# Mutating a nanobody against a putative transcriptional regulator

Target, a putative transcriptional regulator: MGSYFVYDQIKKEELIRSLTDQLTVLRTKAEVSQEQLALVIGISRQTYSTIETKKKQMSWQIYMALILYFNSNEKTKKLLHTIVEVPDGIKD

Starting nanobody, numbered sequentially along the chain: EVQLVESGGGLVQAGGSLRLSCAASGSGLNVDVMGWYRQAPGKQRVVVASILSSGTSSYSNSVKGRFTISRDNAKNTVYLQMNSLKPEDTAVYYCWLFDRSDNVYWGQGTQVTVSS

This is the structural model for those sequences.
């Protein structure tokens, strides 16, 4: 009980890639800019842009923040569960 | 009742092209997001591409630069132009859509087979 989000590095990379591939659609569906989303999750706009354009892989901490954001946003919750592999224990 | 009808699948040699179409119909249908996923035998489904009504799109890394998703909003139709096809693209391709009420629908699939 309480082992949610405990994954080996290979699985974390698969989860991160699944989300990264769909970030542009998810963010646009949420109706927020890169700047706004970066502010919400506590990183710079430039850092967010390098992640969304796939120039740099997000950290696991950024991944968890983005999943929480999209799963808590009614505009994106159901879409997230449809187009992204979501960690065990996240409910739509 | 919402119906999704895919077409355009078939057998093609590596390096070739195919264009998939998926027409959505239904009473009161207000389409928001459309897209494609694929499933190869014995493998999990993989989302290939998605597109908003605005035209904003996302692609899986495996198809980026080779596949292009597009849509005709007046016809509630989504397309997938598949160029430079590889044997690893062999799969059943399913279209899917979200309406503006967050209902999700998906089609019955069309087979794409890429021979080497």

All structures here are computer models, so every effect on binding is a prediction and not a measurement.

Trial 1. The starting nanobody, the first parent sequence, received D32->E in CDR1 and V104->W in CDR3. D32 had formed a salt bridge with target K29, while V104 grazed target K78 and T82. Predicted binding was far weaker. W104 rested on T82, but E32 lost the bridge despite keeping its charge, perhaps because the longer side chain placed it poorly.

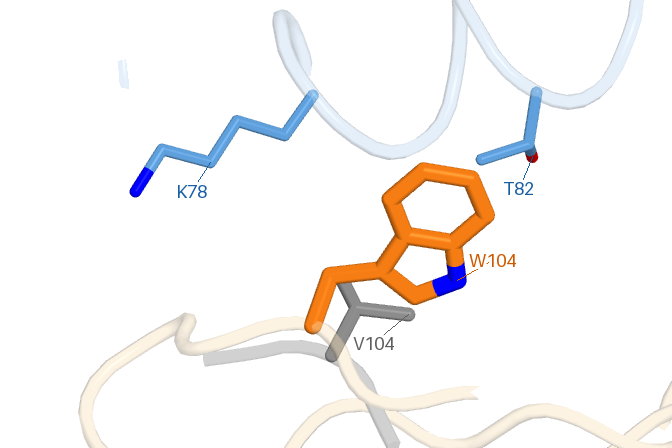
V104->W beside target K78 and T82, with the old side chain gray, the new one orange and target residues blue. Each close-up shows one of several predicted models, with close polar atoms joined by dashes; only those that persist from model to model count as bonds in the text.

Trial 2. V33->A shortened a CDR1 residue that lay against target L79, and S50->K replaced a CDR2 hydrogen bond partner of target Q22. The variant was far inferior by the score and could not be placed reliably on the target. Lost hydrophobic contact or a poorly fitting lysine could have been responsible.

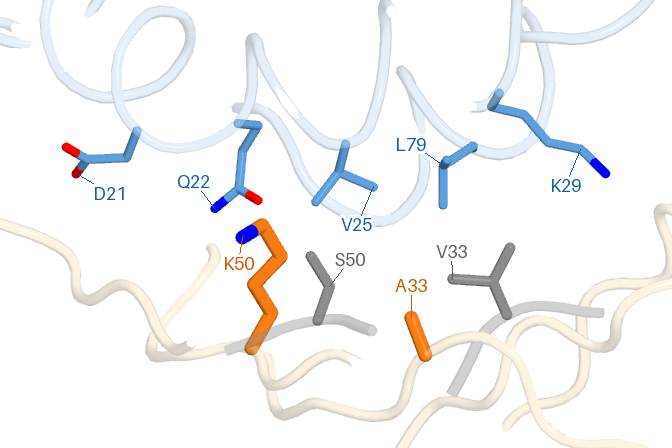
S50->K and V33->A near target Q22, V25 and L79.

Trial 3. V33->P, F98->W and D102->Q came together. V33 had touched target L79; in CDR3, F98 had covered target K78, L79 and T82, and D102 had hydrogen-bonded to K78 through the backbone. Predicted binding weakened greatly. With no trustworthy binding arrangement, the loss could not be traced to any one mutation.

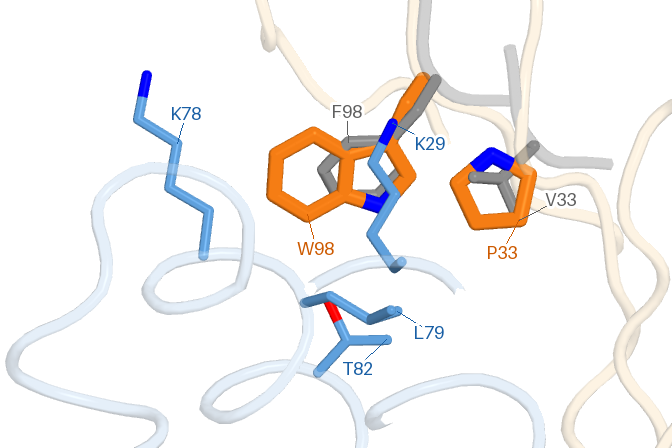
F98->W and V33->P near target K78, L79 and T82.

Trial 4. CDR2 received S50->G, L52->P and S58->A. S50 had bonded to target Q22, and L52 had leaned on target V25 and T28. S58 had touched Q22 and V25 and hydrogen-bonded to the V25 backbone. By the score, this design was far inferior, and its placement was uncertain. Flexible glycine and restrictive proline may have distorted the loop.

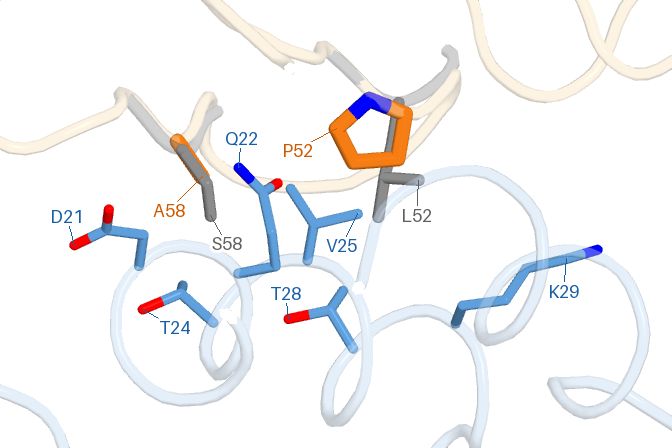
S58->A and L52->P near target Q22, V25 and T28, with the variant overlaid on the parent's pose.

Trial 5. S50->R, L52->I and S57->T altered the partner of target Q22, the leucine against target V25 and T28, and a serine that brushed target T24 and V25. Much weaker binding was predicted, again without a dependable complex. Alongside trial 2, this hinted that long, positive side chains suited position 50 poorly, though neither was tested alone.

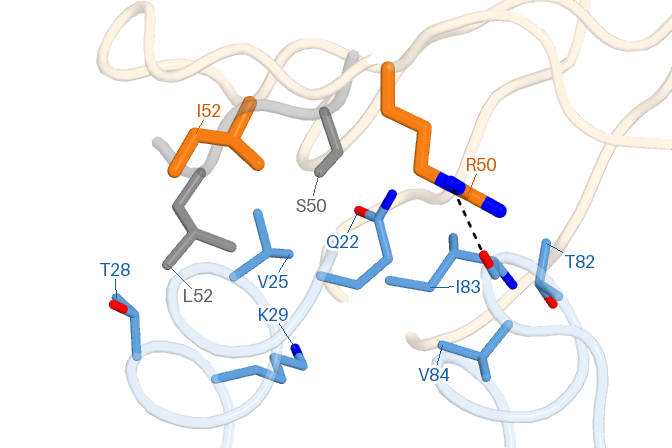
S50->R and L52->I near target Q22, V25, T28 and I83.

Trial 6. S50->D alone replaced the serine bonded to target Q22. Predicted binding was stronger, and this became the parent sequence. D50 kept the bond and also reached target I83. Binder T56 gained contact with target T24 and V25, while the hydrogen bond from binder S58 moved from the backbone of V25 to that of target D21. Aspartate probably offered a good acceptor for the glutamine amide while filling a little more space.

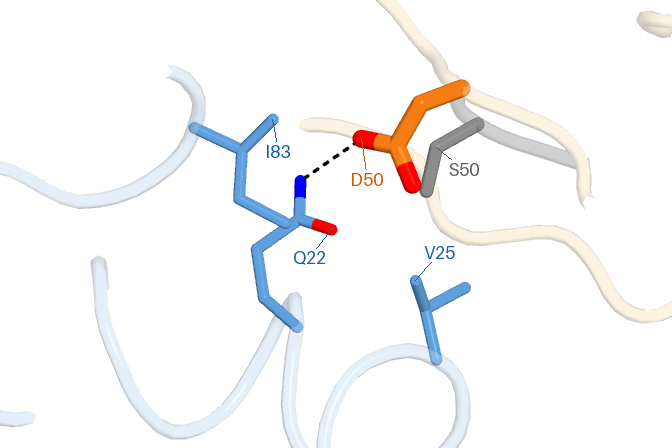
S50->D with target Q22, V25 and I83.

Trial 7. CDR2 took T56->M, S58->D and Y59->F. T56 had touched target T24 and V25, S58 had met target Q22, V25 and the D21 backbone, and Y59 had skimmed D21. The result was far inferior by the score. M56 traded V25 for target T28, D58 bonded to the T24 and V25 backbone, and F59 made a backbone bond with target K54. However, binder D50 left target I83 and binder F98 left target T82. Those losses, or placing D58 against the likewise negative D21, may have outweighed the new bonds.

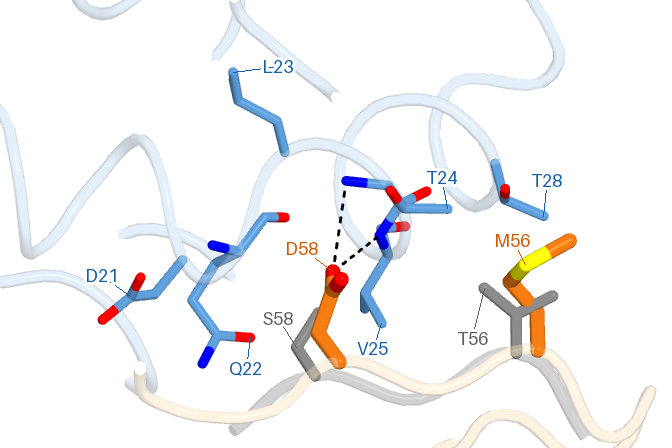
S58->D and T56->M along target D21 to T28.

Trial 8. V33->P was paired with S57->H, replacing a contact with target L79 and a faint one with target V25. Predicted binding was much weaker. The nanobody sat differently, with P33 on target T28 and H57 just reaching target S33. Losing the valine against L79 may have loosened the original arrangement.

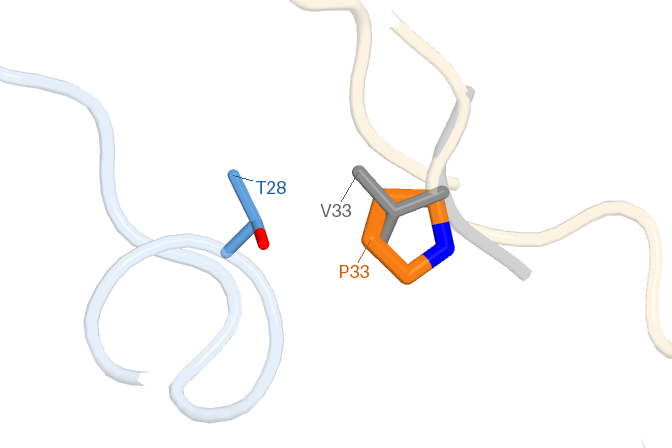
V33->P near target T28, with the parent overlaid on the new pose.

Trial 9. D32->Y, L52->V and Y59->N changed the salt bridge partner of target K29, the leucine on target V25 and T28, and a tyrosine at the edge of target D21. The design was inferior by the score. Y32 lay against K29 without a charge to pair, V52 no longer reached T28, and N59 stayed peripheral. Among other shifts, binder D102 took up a bridge to K29 and binder D50 lost target I83. The replacement bridge apparently did not offset the thinner CDR2 packing.

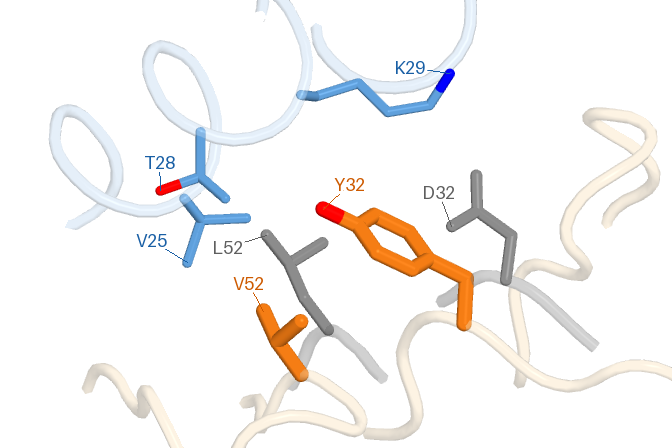
L52->V and D32->Y with target V25, T28 and K29.

Trial 10. S54->N changed a CDR2 residue with no consistent target contact, and F98->L replaced the ring on target K78, L79 and T82. Predicted binding became far stronger, and both mutations entered the parent sequence. N54 only brushed target T28. L98 kept K78 and L79 but gave up T82, and binder V104 settled against K78. The smaller leucine may have fitted this helix more comfortably, although its effect was not separated from that of N54.

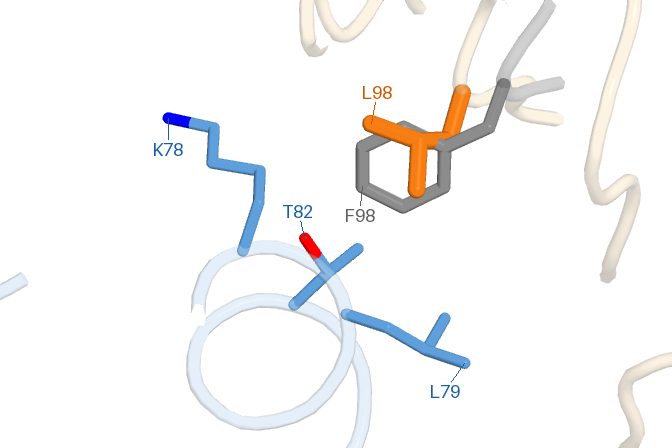
F98->L against target K78, L79 and T82.

Trial 11. The mutations were L29->I in CDR1, S58->A and V104->L. L29 had made no lasting target contact, S58 had touched target Q22 and V25 and bonded to the target D21 backbone, and V104 had rested on target K78. This variant was superior by the score and became the parent sequence. I29 still had no steady contact, A58 kept its packing without the hydrogen bond, and L104 only grazed K78 and target T82. The contacts did not explain the gain, but the S58 bond was evidently dispensable.

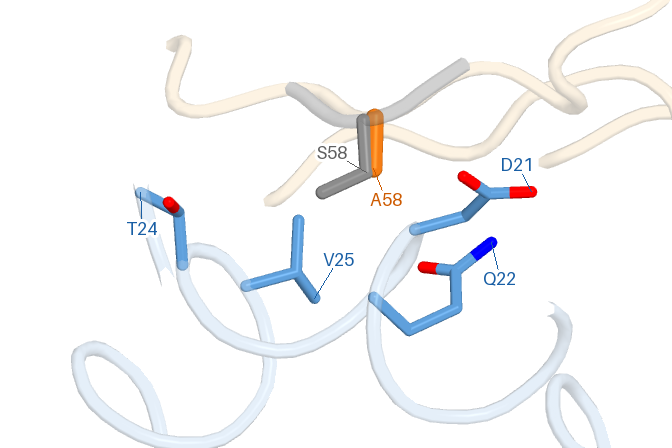
S58->A beside target D21, Q22, T24 and V25.

Trial 12. D50->V replaced the aspartate that bonded to target Q22 and touched target I83, while N54->E changed a marginal neighbor of target T28. Predicted binding was about the same, and the parent stayed. V50 kept only I83, E54 remained marginal, and binder V33 gained target K29. Hydrophobic packing may have compensated for the missing hydrogen bond.

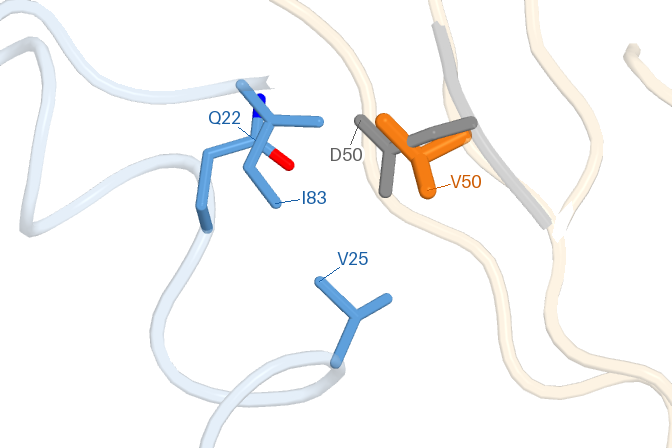
D50->V with target Q22, V25 and I83.

Trial 13. D102->Q and L104->I altered a residue lying on target K78 and one lightly touching K78 and target T82. The score hardly moved, so neither was kept. Q102 merely skimmed target E74 and K78, whereas I104 pressed closer to K78 and T82. These changes may have canceled, or both may have mattered little.

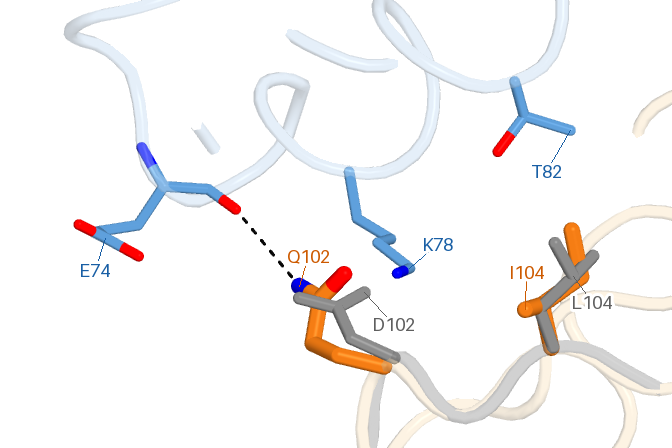
L104->I and D102->Q near target E74, K78 and T82.

Trial 14. N54->W put a large ring where asparagine had brushed target T28. The prediction was for much weaker binding. W54 lay against T28 and binder V33 gained target K29, so the contacts gave no clear cause. Since serine, asparagine and glutamate had all been accommodated, this edge position may have preferred a polar, less bulky residue.

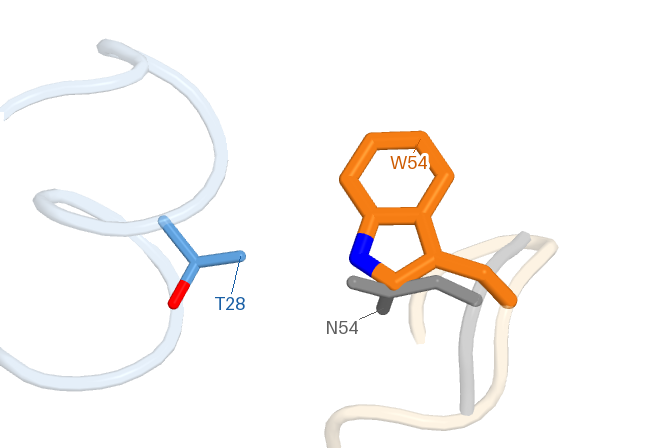
N54->W next to target T28.

Trial 15. D102->Y replaced the aspartate resting on target K78. By the score, it was far inferior. Y102 made a backbone hydrogen bond with K78, but the nanobody shifted and binder L98 lost that lysine. Bulk seemed a likelier cause than lost charge, because neutral glutamine had been tolerated in trial 13.

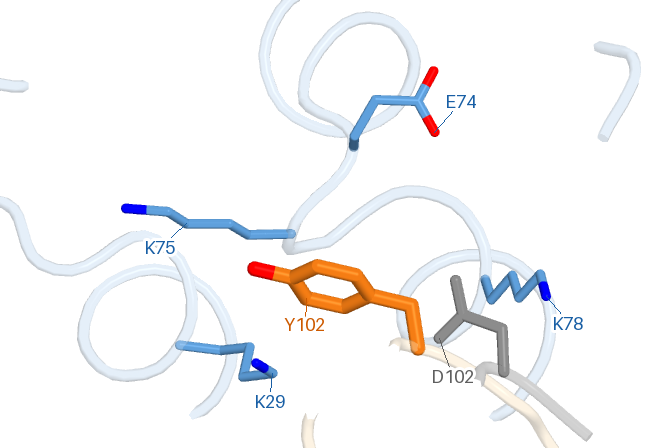
D102->Y among target K29, E74, K75 and K78.

Trial 16. D102->E lengthened the same neighbor of target K78 by one carbon. Predicted binding was essentially unchanged, and the parent was retained. E102 stayed on K78, and binder L104 gained contact with target T82. There seemed to be room here for a slightly longer polar side chain.

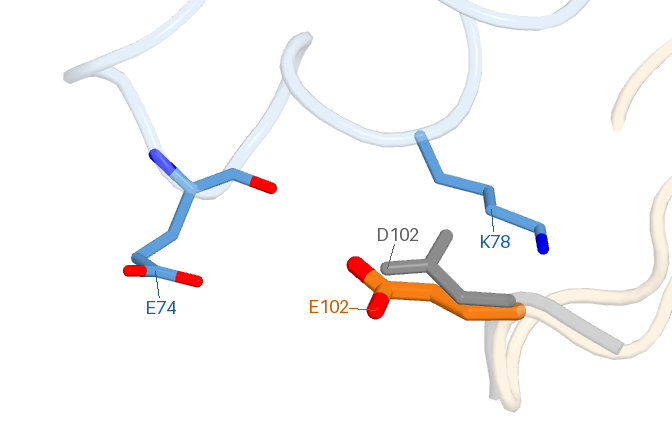
D102->E with target E74 and K78.

Trial 17. V33->Y enlarged the residue against target L79. Far weaker binding was predicted. Y33 spread across target V25, K29 and L79, while binder T56 lost target T24 and T28. The ring probably propped CDR2 away from its helix.

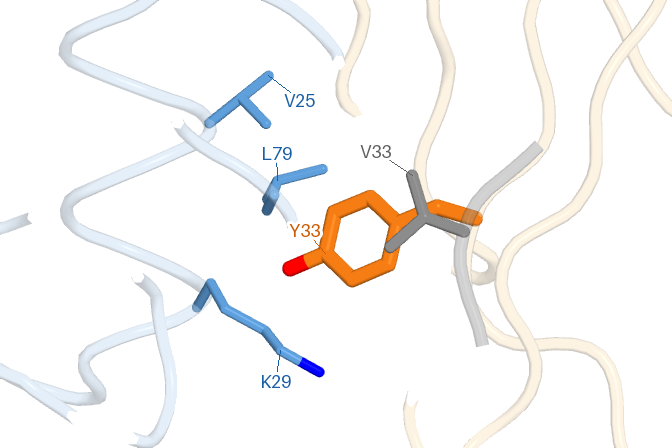
V33->Y with target V25, K29 and L79.

The best design came from trial 11 and carried L29->I, S50->D, S54->N, S58->A, F98->L and V104->L. It was far superior to the start by the score, and its interface was modeled with confidence.

Final sequence: EVQLVESGGGLVQAGGSLRLSCAASGSGINVDVMGWYRQAPGKQRVVVADILSNGTSAYSNSVKGRFTISRDNAKNTVYLQMNSLKPEDTAVYYCWLLDRSDNLYWGQGTQVTVSS

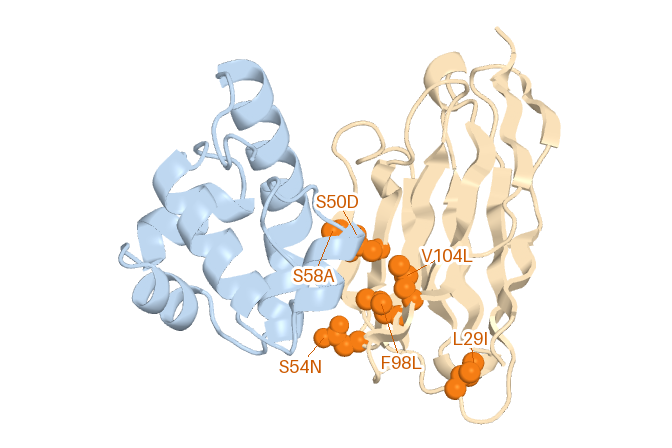
The final complex, with the target pale blue, the nanobody pale orange and the mutated side chains as orange spheres.

The predictions favored a binder that covered two helical stretches of this target with well-fitted side chains. On the first, binder L52, T56 and A58 together covered target Q22, T24, V25, T28 and K29. Binder D32 formed a salt bridge with K29, and framework N61 made a backbone bond with target D21. Position 50 lay between the stretches and suited a compact residue reaching target I83, either aspartate, which also bonded to Q22, or valine.

The second stretch called mainly for hydrophobic partners: binder V33 on target L79, L98 on target K78 and L79, W96 on target T82 and I83, and framework V47 on I83. Framework Y37 added a hydrogen bond to the T82 backbone. At the edges, the models favored polar residues at binder positions 54 and 102.

The clearest things to avoid, by these predictions, were large aromatics at binder positions 33, 54 and 102, each costly on its own even when it added contacts. Replacing D32 or L52, putting alanine or proline at 33, or putting lysine or arginine at 50 also accompanied weaker predicted binding, though only in combination with other mutations.